Interviewer: A phenylalanine near the target's C-terminus sits among side chains from two helices of a 70-residue minibinder. The target is an HTH luxR-type domain-containing protein from Sphingomonadaceae.

Target: MNQEQIESLSKTILRALSADALHEAMDRIAIALGFDRFALSVDVGLGGHSGTSMLVHSYPASWADICIGFNLAQTDPVRRAGESSLSGFRWREIEHLIPITPIERVTFETGRKHGMVDGFTVPRHLPGTVTGSCTFVTATERPLPERMLIIADILGAIAIAQASRLSGWRRPIKKPRLTDRQRDCVLWAARGKTNWEIGRILGISKETVIQHLKEARDRYDTSNRASLILYALFDGLISFSDIFRWRERV

Starting binder: SYAESMRVINYMAGSGSRFEVLFGVSFLLYLLGRYEAAKAEAEYVIENTEDERIREFAQELLEDIERAMQ

Computed backbone of the complex, before any changes:
């Protein structure tokens, strides 16, 4: 799959305006990635018994009924492994992430009998607010689509984010602070200026601009200039109006 | 890079409304030099958003994208 195909599938997820639309998008994505089924869930419950805020899946009804009826989420090794992983993982890797209990092994083997044979799970954990996962499943004994797992990791993360938005979740505003000079450098970078041009505009050297932008990237833990600009924009440190209306100021 | 792009997409999705995030994706693509994809996203936002401020900003971005494609 090339970059254009990834971007197209990402658009399909981000354009889904309802749980039904997201379900349809994820059905196509699972097949395009080389899987048979998916499950996508977001849980905004912070209490011990809070339920899932959104669940869309193509799992067999027999397995879904068993999971709900027997409360198997408490003995699902995929869920516990997800709590220990920062990125997508193969189900075959679970024993490297957590020690599997006898009860959890039974849960896993029961799922295999119901057509949940092998899989790849994308976890997401936002401490104290939102958890979510996106799982892709093969329904028969066959190799996972290994060349597609990085793409599955990306699309899974986008899907969790979209499901969270449809569930009404909003990130609490707690953001890095930038100094006035760092903010000014980021704003002019967003307006398309080179480091040399920014230095001329602000009356500082190009080397000083480079350092300000480096410090700003460090505060966001990113090495990417484009990402820095988007972080600052969505934190409200710079605004759409500042970026796109500056040329017309009188 | 790929991984950094995904981190910022997650960040935007946690902070913004649906059309703010889609506009942000268009802007990210533009900043990365992916002008055809950025244009397609900006056009989608223009056609589908009910927020006039976001439509206006997407129109401004589309002008920048088209200028960059020349």
């Amino acid at each position: 799959m090339n970059q254009e195909q990834i971007e197209s599938l990402s658009k399909t997820i981000l354009r889904a305006l309802s749980a039904d639309a997201l379900h349809e998008a994820m059905d196509r994505i699972a097949i395009a990635l080389g899987f048979d089924r998916f499950a996508l869930s977001v849980d905004v419950g912070l209490g011990g018994h809070s339920g899932t805020s959104m669940l869309v899946h193509s799992y067999p009804a027999s397995w879904a009924d068993i999971c709900i009826g027997f409360n198997l989420a408490q003995t699902d090794p995929v869920r516990r492994a997800g709590e220990s992983s920062l990125s997508g993982f193969r189900w075959r890797e679970i024993e490297h992430l957590i020690p599997i209990t006898p009860i959890e092994r039974v849960t896993f083997e029961t799922g295999r009998k119901h057509g949940m044979v092998d899989g790849f799970t994308v976890p997401r954990h936002l401490p104290g607010t939102v958890t979510g996962s996106c799982t892709f499943v093969t329904a028969t004994e066959r190799p996972l689509p290994e060349r597609m797992l990085i793409i599955a990791d990306i699309l899974g993360a986008i899907a969790i984010a979209q499901a969270s938005r449809l569930s009404g979740w909003r990130r609490p505003i707690k953001k890095p602070r930038l100094t006035d000079r760092q903010r000014d450098c980021v704003l002019w970078a967003a307006r398309g200026k080179t480091n040399w041009e920014i230095g001329r505009i602000l009356g500082i050297s190009k080397e000083t601009v480079i350092q300000h932008l480096k410090e700003a990237r460090d505060r966001y833990d990113t090495s990417n200039r484009a990402s820095l600009i988007l972080y600052a924009l969505f934190d409200g440190l710079i605004s759409f109006s500042d970026i796109f209306r500056w040329r017309e100021r009188v | 890079s790929y991984a950094e792009s995904m981190r910022v997409i997650n960040y935007m999705a946690g902070s913004g409304s649906r059309f703010e995030v889609l506009f942000g994706v268009s802007f990210l693509l533009y900043l990365l030099g992916r002008y055809e994809a950025a244009k397609a996203e900006a056009e989608y936002v223009i056609e589908n958003t009910e927020d006039e401020r976001i439509r206006e900003f997407a129109q401004e971005l589309l002008e920048d994208i088209e200028r960059a494609m020349q």

How do they meet?

Designer: That residue, Phe244, forms a hydrophobic surface with target Ala226, Ile229, Leu230 and Phe240. Binder helix 2 covers it, flanked by helices 1 and 4. All structures here, and all gains, losses and ties, are computed rather than measured.

Interviewer: How does Leu28Ile with Glu41Ile compare with the start?

Designer: It probably underperforms by a wide margin, with no reliable pose. Binder Leu28, in helix 2, originally rests against target Ala226 and Leu230, while Glu41, in helix 3, has no steady contact. Beta-branched isoleucine may fit poorly, but this pair cannot separate the effects.

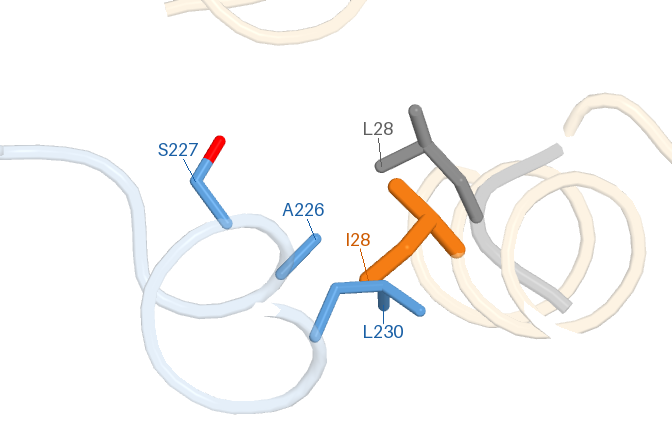
Leu28Ile overlaid on the earlier pose, with the old side chain gray, the new one orange, and target Ala226, Ser227 and Leu230 blue. The close-ups each come from a single predicted structure, whose polar contacts are dashed; the text goes by what most predictions agree on, which may be fewer bonds.

Interviewer: Is Glu41Ile alone beneficial, detrimental or neutral?

Designer: Detrimental, in the prediction. The binder shifts, but neither side chain steadily touches the target, so contacts don't explain it. The milder loss suggests that Leu28Ile adds harm in the previous pair.

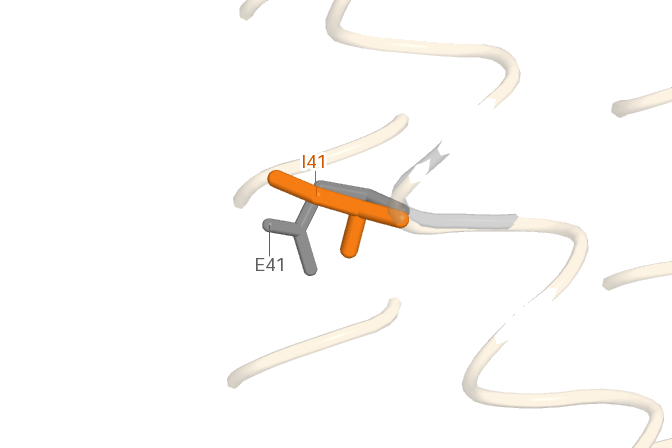
Glu41Ile, with the old binder overlaid on the new pose and no target residue close enough to draw.

Interviewer: Is Tyr2Leu with Phe57Met an improvement?

Designer: No, it's a predicted step backward. In helix 4, Phe57 lies against target Phe240, Ser241 and Arg245; methionine keeps only Phe240 as the binder moves. Position 2 has no stable contact either way. Losing the broad ring at 57 may contribute.

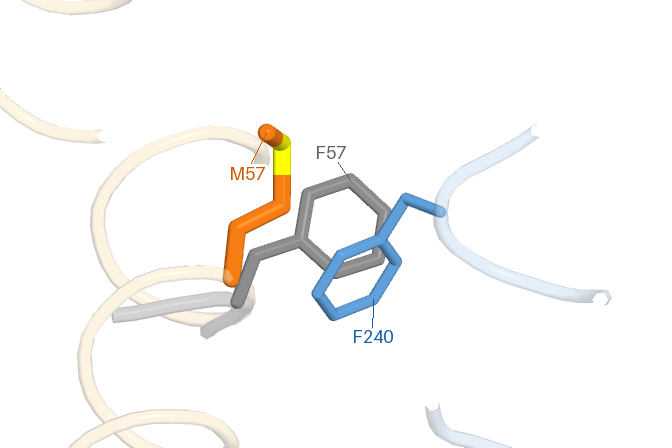
Phe57Met beside target Phe240, with the old binder overlaid on the new pose.

Interviewer: Where does Asn10Trp with Arg18Trp stand relative to the running best?

Designer: Far behind, as modelled, with no dependable placement. Neither original residue, in helices 1 and 2 respectively, steadily contacts the target, so lost contacts offer no explanation. The bulky rings may be hard to accommodate.

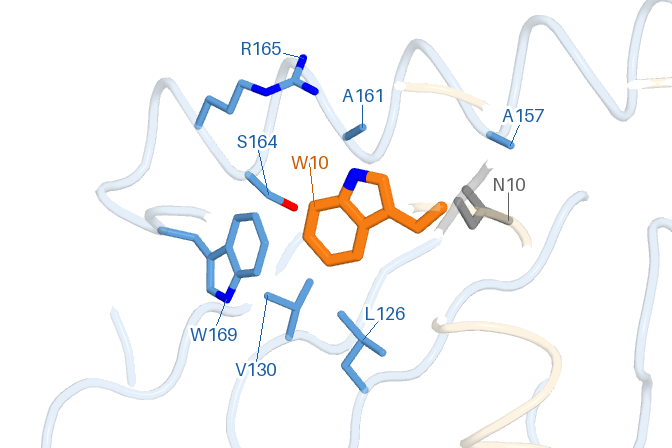
Asn10Trp with target residues including Leu126, Ala157, Ala161 and Trp169.

Interviewer: True or false: Phe57Glu changes binding very little.

Designer: False; predicted binding deteriorates sharply, and the pose becomes uncertain. Glutamate could in principle pair with target Arg245, but it lacks the ring that covers Phe240. This position seems to need nonpolar bulk.

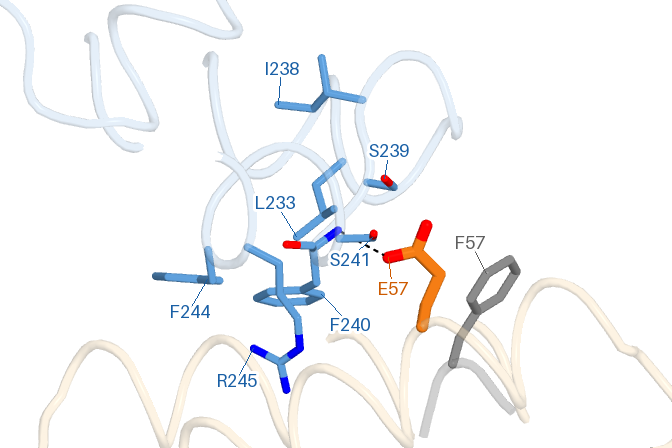
Phe57Glu with target residues including Phe240, Ser241, Phe244 and Arg245.

Interviewer: Tell me if Met6His with Phe27Met compromises binding.

Designer: Yes, severely, according to the prediction, and no clear pose emerges. Met6 in helix 1 has no steady partner, whereas Phe27 in helix 2 nestles among target Ile229, Leu230, Leu233, Ile243 and Phe244. Flexible methionine may fill that pocket poorly, though either mutation could contribute.

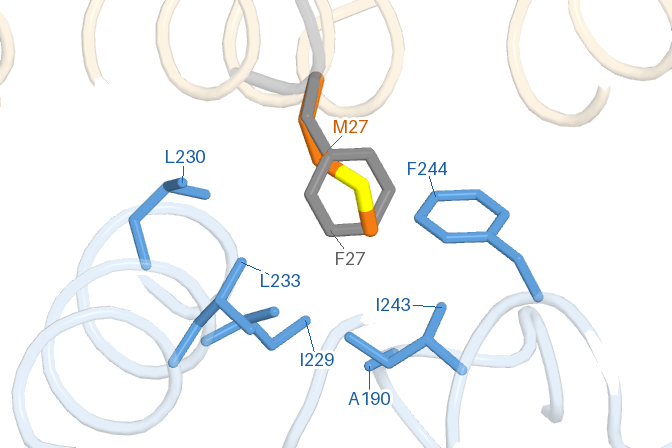
Phe27Met overlaid on the earlier pose, among target residues including Ile229, Leu233 and Phe244.

Interviewer: Evaluate Glu4Leu with Ser5Gly.

Designer: It probably falls far short of the running best, and its placement is unresolved. Binder Glu4 hydrogen-bonds to target Thr222, Ser223 and the Asn224 backbone, which leucine's side chain cannot do. Ser5 has no steady contact, but glycine could loosen helix 1.

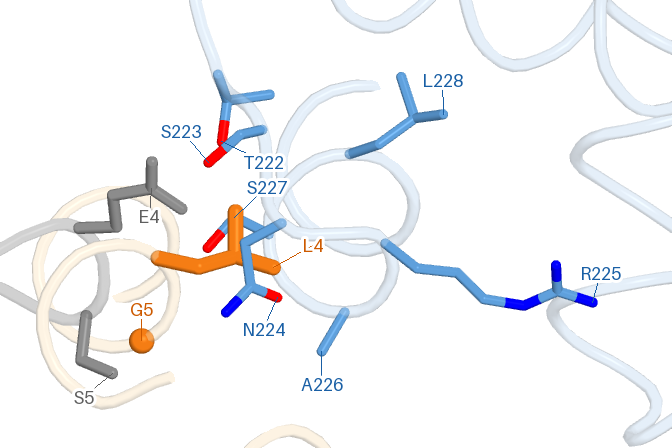
Glu4Leu and Ser5Gly overlaid on the earlier pose, beside target Thr222 through Leu228.

Interviewer: Choose a label for Tyr11Lys with Glu20Leu: beneficial, detrimental or neutral.

Designer: Strongly detrimental, as computed, with no trustworthy pose. Tyr11 in helix 1 leans on target Tyr231 and Asp235, hydrogen-bonding to the latter. Glu20 in helix 2 only grazes target Phe234 and Phe240. Lysine's charge may not replace the ring's packing, but its effect isn't isolated.

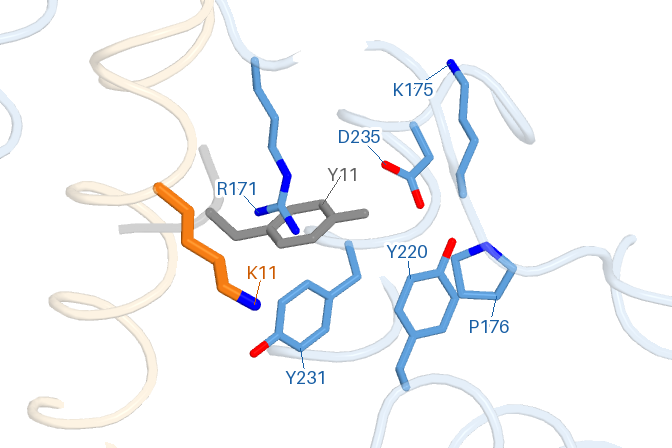
Tyr11Lys overlaid on the earlier pose, near target residues including Lys175, Tyr231 and Asp235.

Interviewer: Does Arg7Leu with Asn10Glu improve on the running best?

Designer: No, it's a large predicted step backward. In helix 1, position 7 brushes target Tyr231 either way, while Glu10 gains a salt bridge to target Arg124 and packing against Ala157. But the binder shifts, and its Met12, Phe27 and Leu28 lose target Leu230, Phe244 and Ala226 respectively. The new contacts apparently cannot repay that loss.

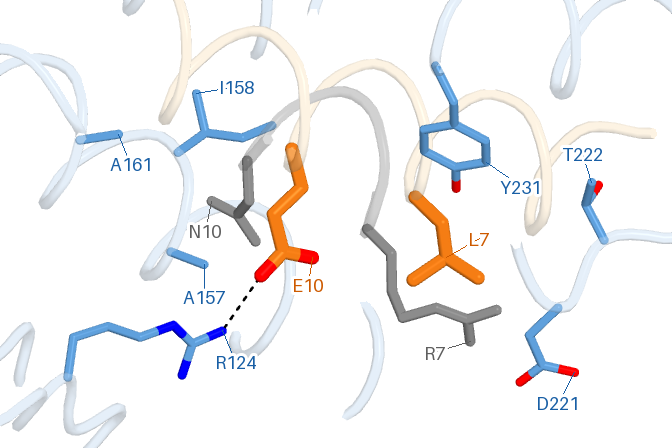
Arg7Leu and Asn10Glu with target residues including Arg124, Ala157 and Tyr231.

Interviewer: Where does Leu32Gly stand?

Designer: Far behind, by prediction. Binder Leu32 covers target Ala226; glycine loses that contact and the pose changes. Both lost packing and a more flexible helix 2 are plausible causes.

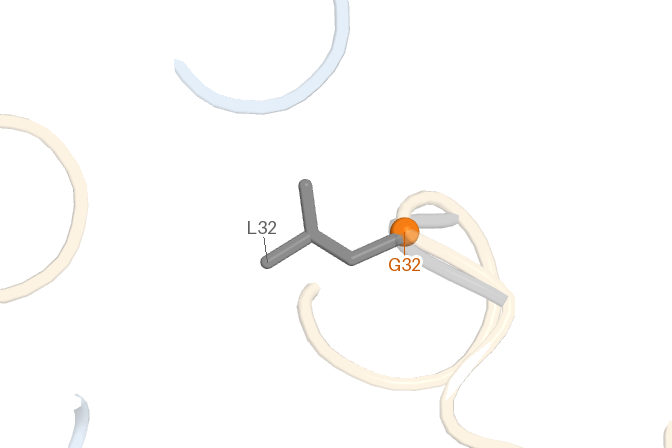
Leu32Gly, with the old binder overlaid on the new pose and no target residue within drawing range.

Interviewer: True or false: Phe27Gly makes little difference.

Designer: False; computed binding deteriorates greatly, leaving no convincing pose. Glycine removes the ring from the target pocket around Ile229, Leu233 and Phe244. This single mutation supports reading Phe27 as an anchor.

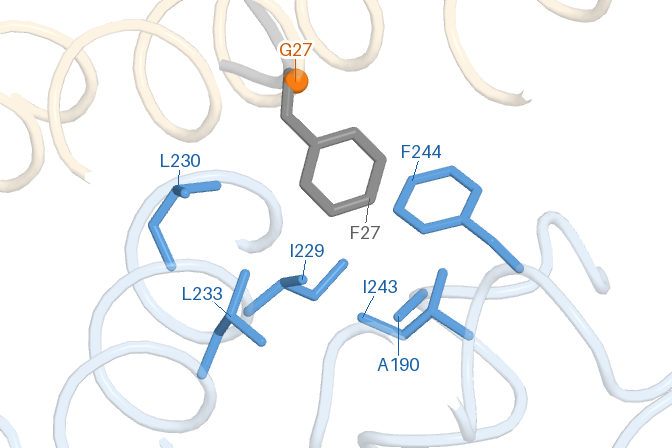
Phe27Gly overlaid on the earlier pose, among target residues including Ile229, Leu230 and Phe244.

Interviewer: Does Leu32Tyr with Glu41Asn compromise binding?

Designer: Yes, a heavy loss is expected, and the binder cannot be placed reliably. Tyrosine may be too large where leucine meets target Ala226. However, binder position 41 is sensitive even without a steady contact, so the cause stays open.

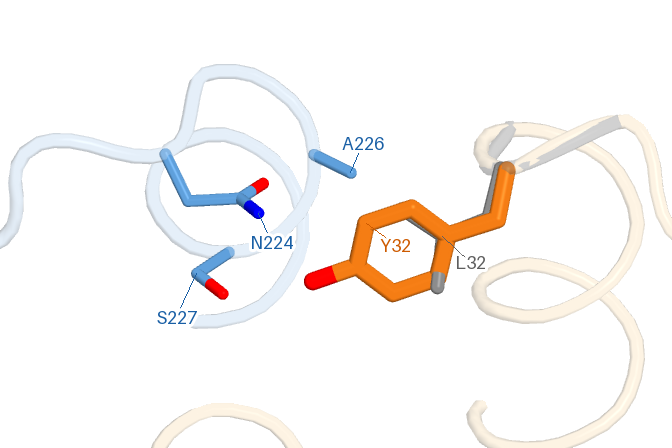
Leu32Tyr overlaid on the earlier pose, beside target Asn224, Ala226 and Ser227.

Interviewer: Evaluate Glu60Tyr against the running best.

Designer: It probably outperforms the start and becomes the running best. Glu60 in helix 4 touches target Phe244 and forms a salt bridge with Arg245. Tyrosine gives up the bridge but keeps Phe244, and a shift brings binder Ile54 against target Phe240. An aromatic ring may suit this surface better than a carboxylate.

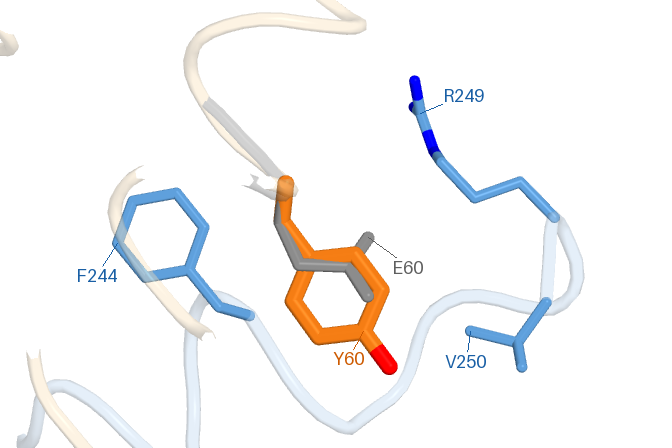
Glu60Tyr near target Phe244, Arg249 and Val250, with the old binder overlaid on the new pose.

Interviewer: Which label fits adding Ala13Arg and Ser15Arg: beneficial, detrimental or neutral?

Designer: Strongly beneficial, as predicted, so both helix 1 mutations carry forward with Tyr60. Ala13 has no steady partner, and Arg13 just reaches target Gln74. Where Ser15 skims target Phe234, Arg15 packs against it and Gly48 and forms a salt bridge with Asp235, despite the nearby positive Lys175.

The pose shifts too: binder Tyr2 gains target Leu55, His57 and Ala64, while binder Glu20 and Phe57 lose Phe234 and Phe244 respectively. Arginine's reach and charge plausibly help, but neither mutation can take sole credit.

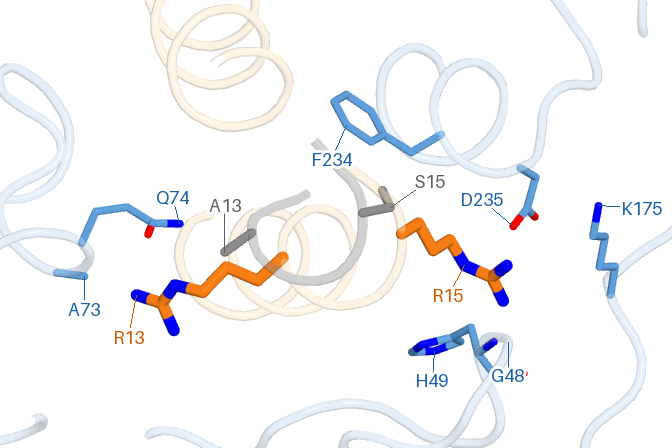
Ala13Arg and Ser15Arg with target residues including Gly48, Gln74, Lys175, Phe234 and Asp235.

Interviewer: Is the Arg53Glu variant an improvement on that?

Designer: No, it's predicted to be on par and isn't kept. Arg53 in helix 4 lightly touches target Phe240; glutamate instead lies against Arg245 and forms a salt bridge. A like-charge approach between binder Arg67 and target Arg247 also disappears. These favorable-looking changes don't explain the tie.

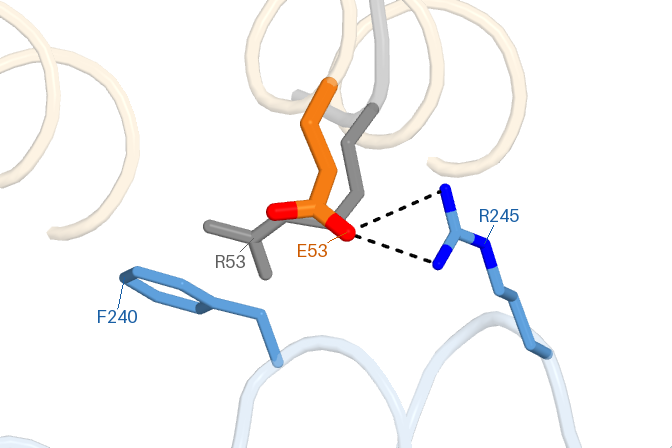
Arg53Glu with target Phe240 and Arg245.

Interviewer: Where does Met6Val stand relative to the running best?

Designer: Level, as modelled, so methionine stays. In the current pose, either helix 1 side chain meets target Leu55, suggesting that both supply enough nonpolar surface. Binder Glu4 gains hydrogen bonds to target Ser227 and Tyr231 without evident benefit.

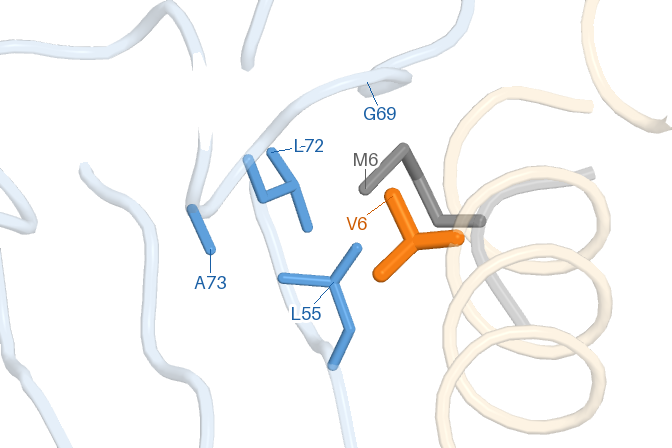
Met6Val with target Leu55, Gly69, Leu72 and Ala73.

Interviewer: Which design is best overall?

Designer: The variant carrying Ala13Arg, Ser15Arg and Glu60Tyr, which is predicted to be far better than the start and has a confidently modelled interface.

Its sequence: SYAESMRVINYMRGRGSRFEVLFGVSFLLYLLGRYEAAKAEAEYVIENTEDERIREFAQYLLEDIERAMQ

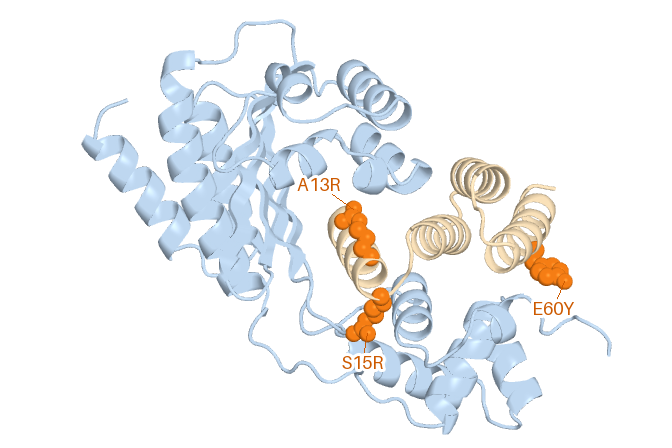
The final complex, with the target pale blue, the binder pale orange, and the Ala13Arg, Ser15Arg and Glu60Tyr side chains as orange spheres.

Interviewer: What does this target want from a binder?

Designer: The predictions favor a hydrophobic center on helix 2, with Phe27 in the pocket beside target Phe244 and leucines at 28 and 32 over target Ala226. On helix 4, they favor aromatic rings: Phe57 against target Phe240, and Tyr60 against Phe244, with a hydrogen bond to target Glu248 in the final model.

On helix 1, where the evidence comes from paired mutations, they favor Glu4 hydrogen-bonding to target Ser223, Tyr11 against target Tyr231 and Asp235, and arginines at 13 and 15, the latter also reaching Asp235. Position 6 accepts methionine or valine.

They argue against glycine at 27 or 32, glutamate at 57, isoleucine at 41, and gaining a peripheral salt bridge at the expense of central packing.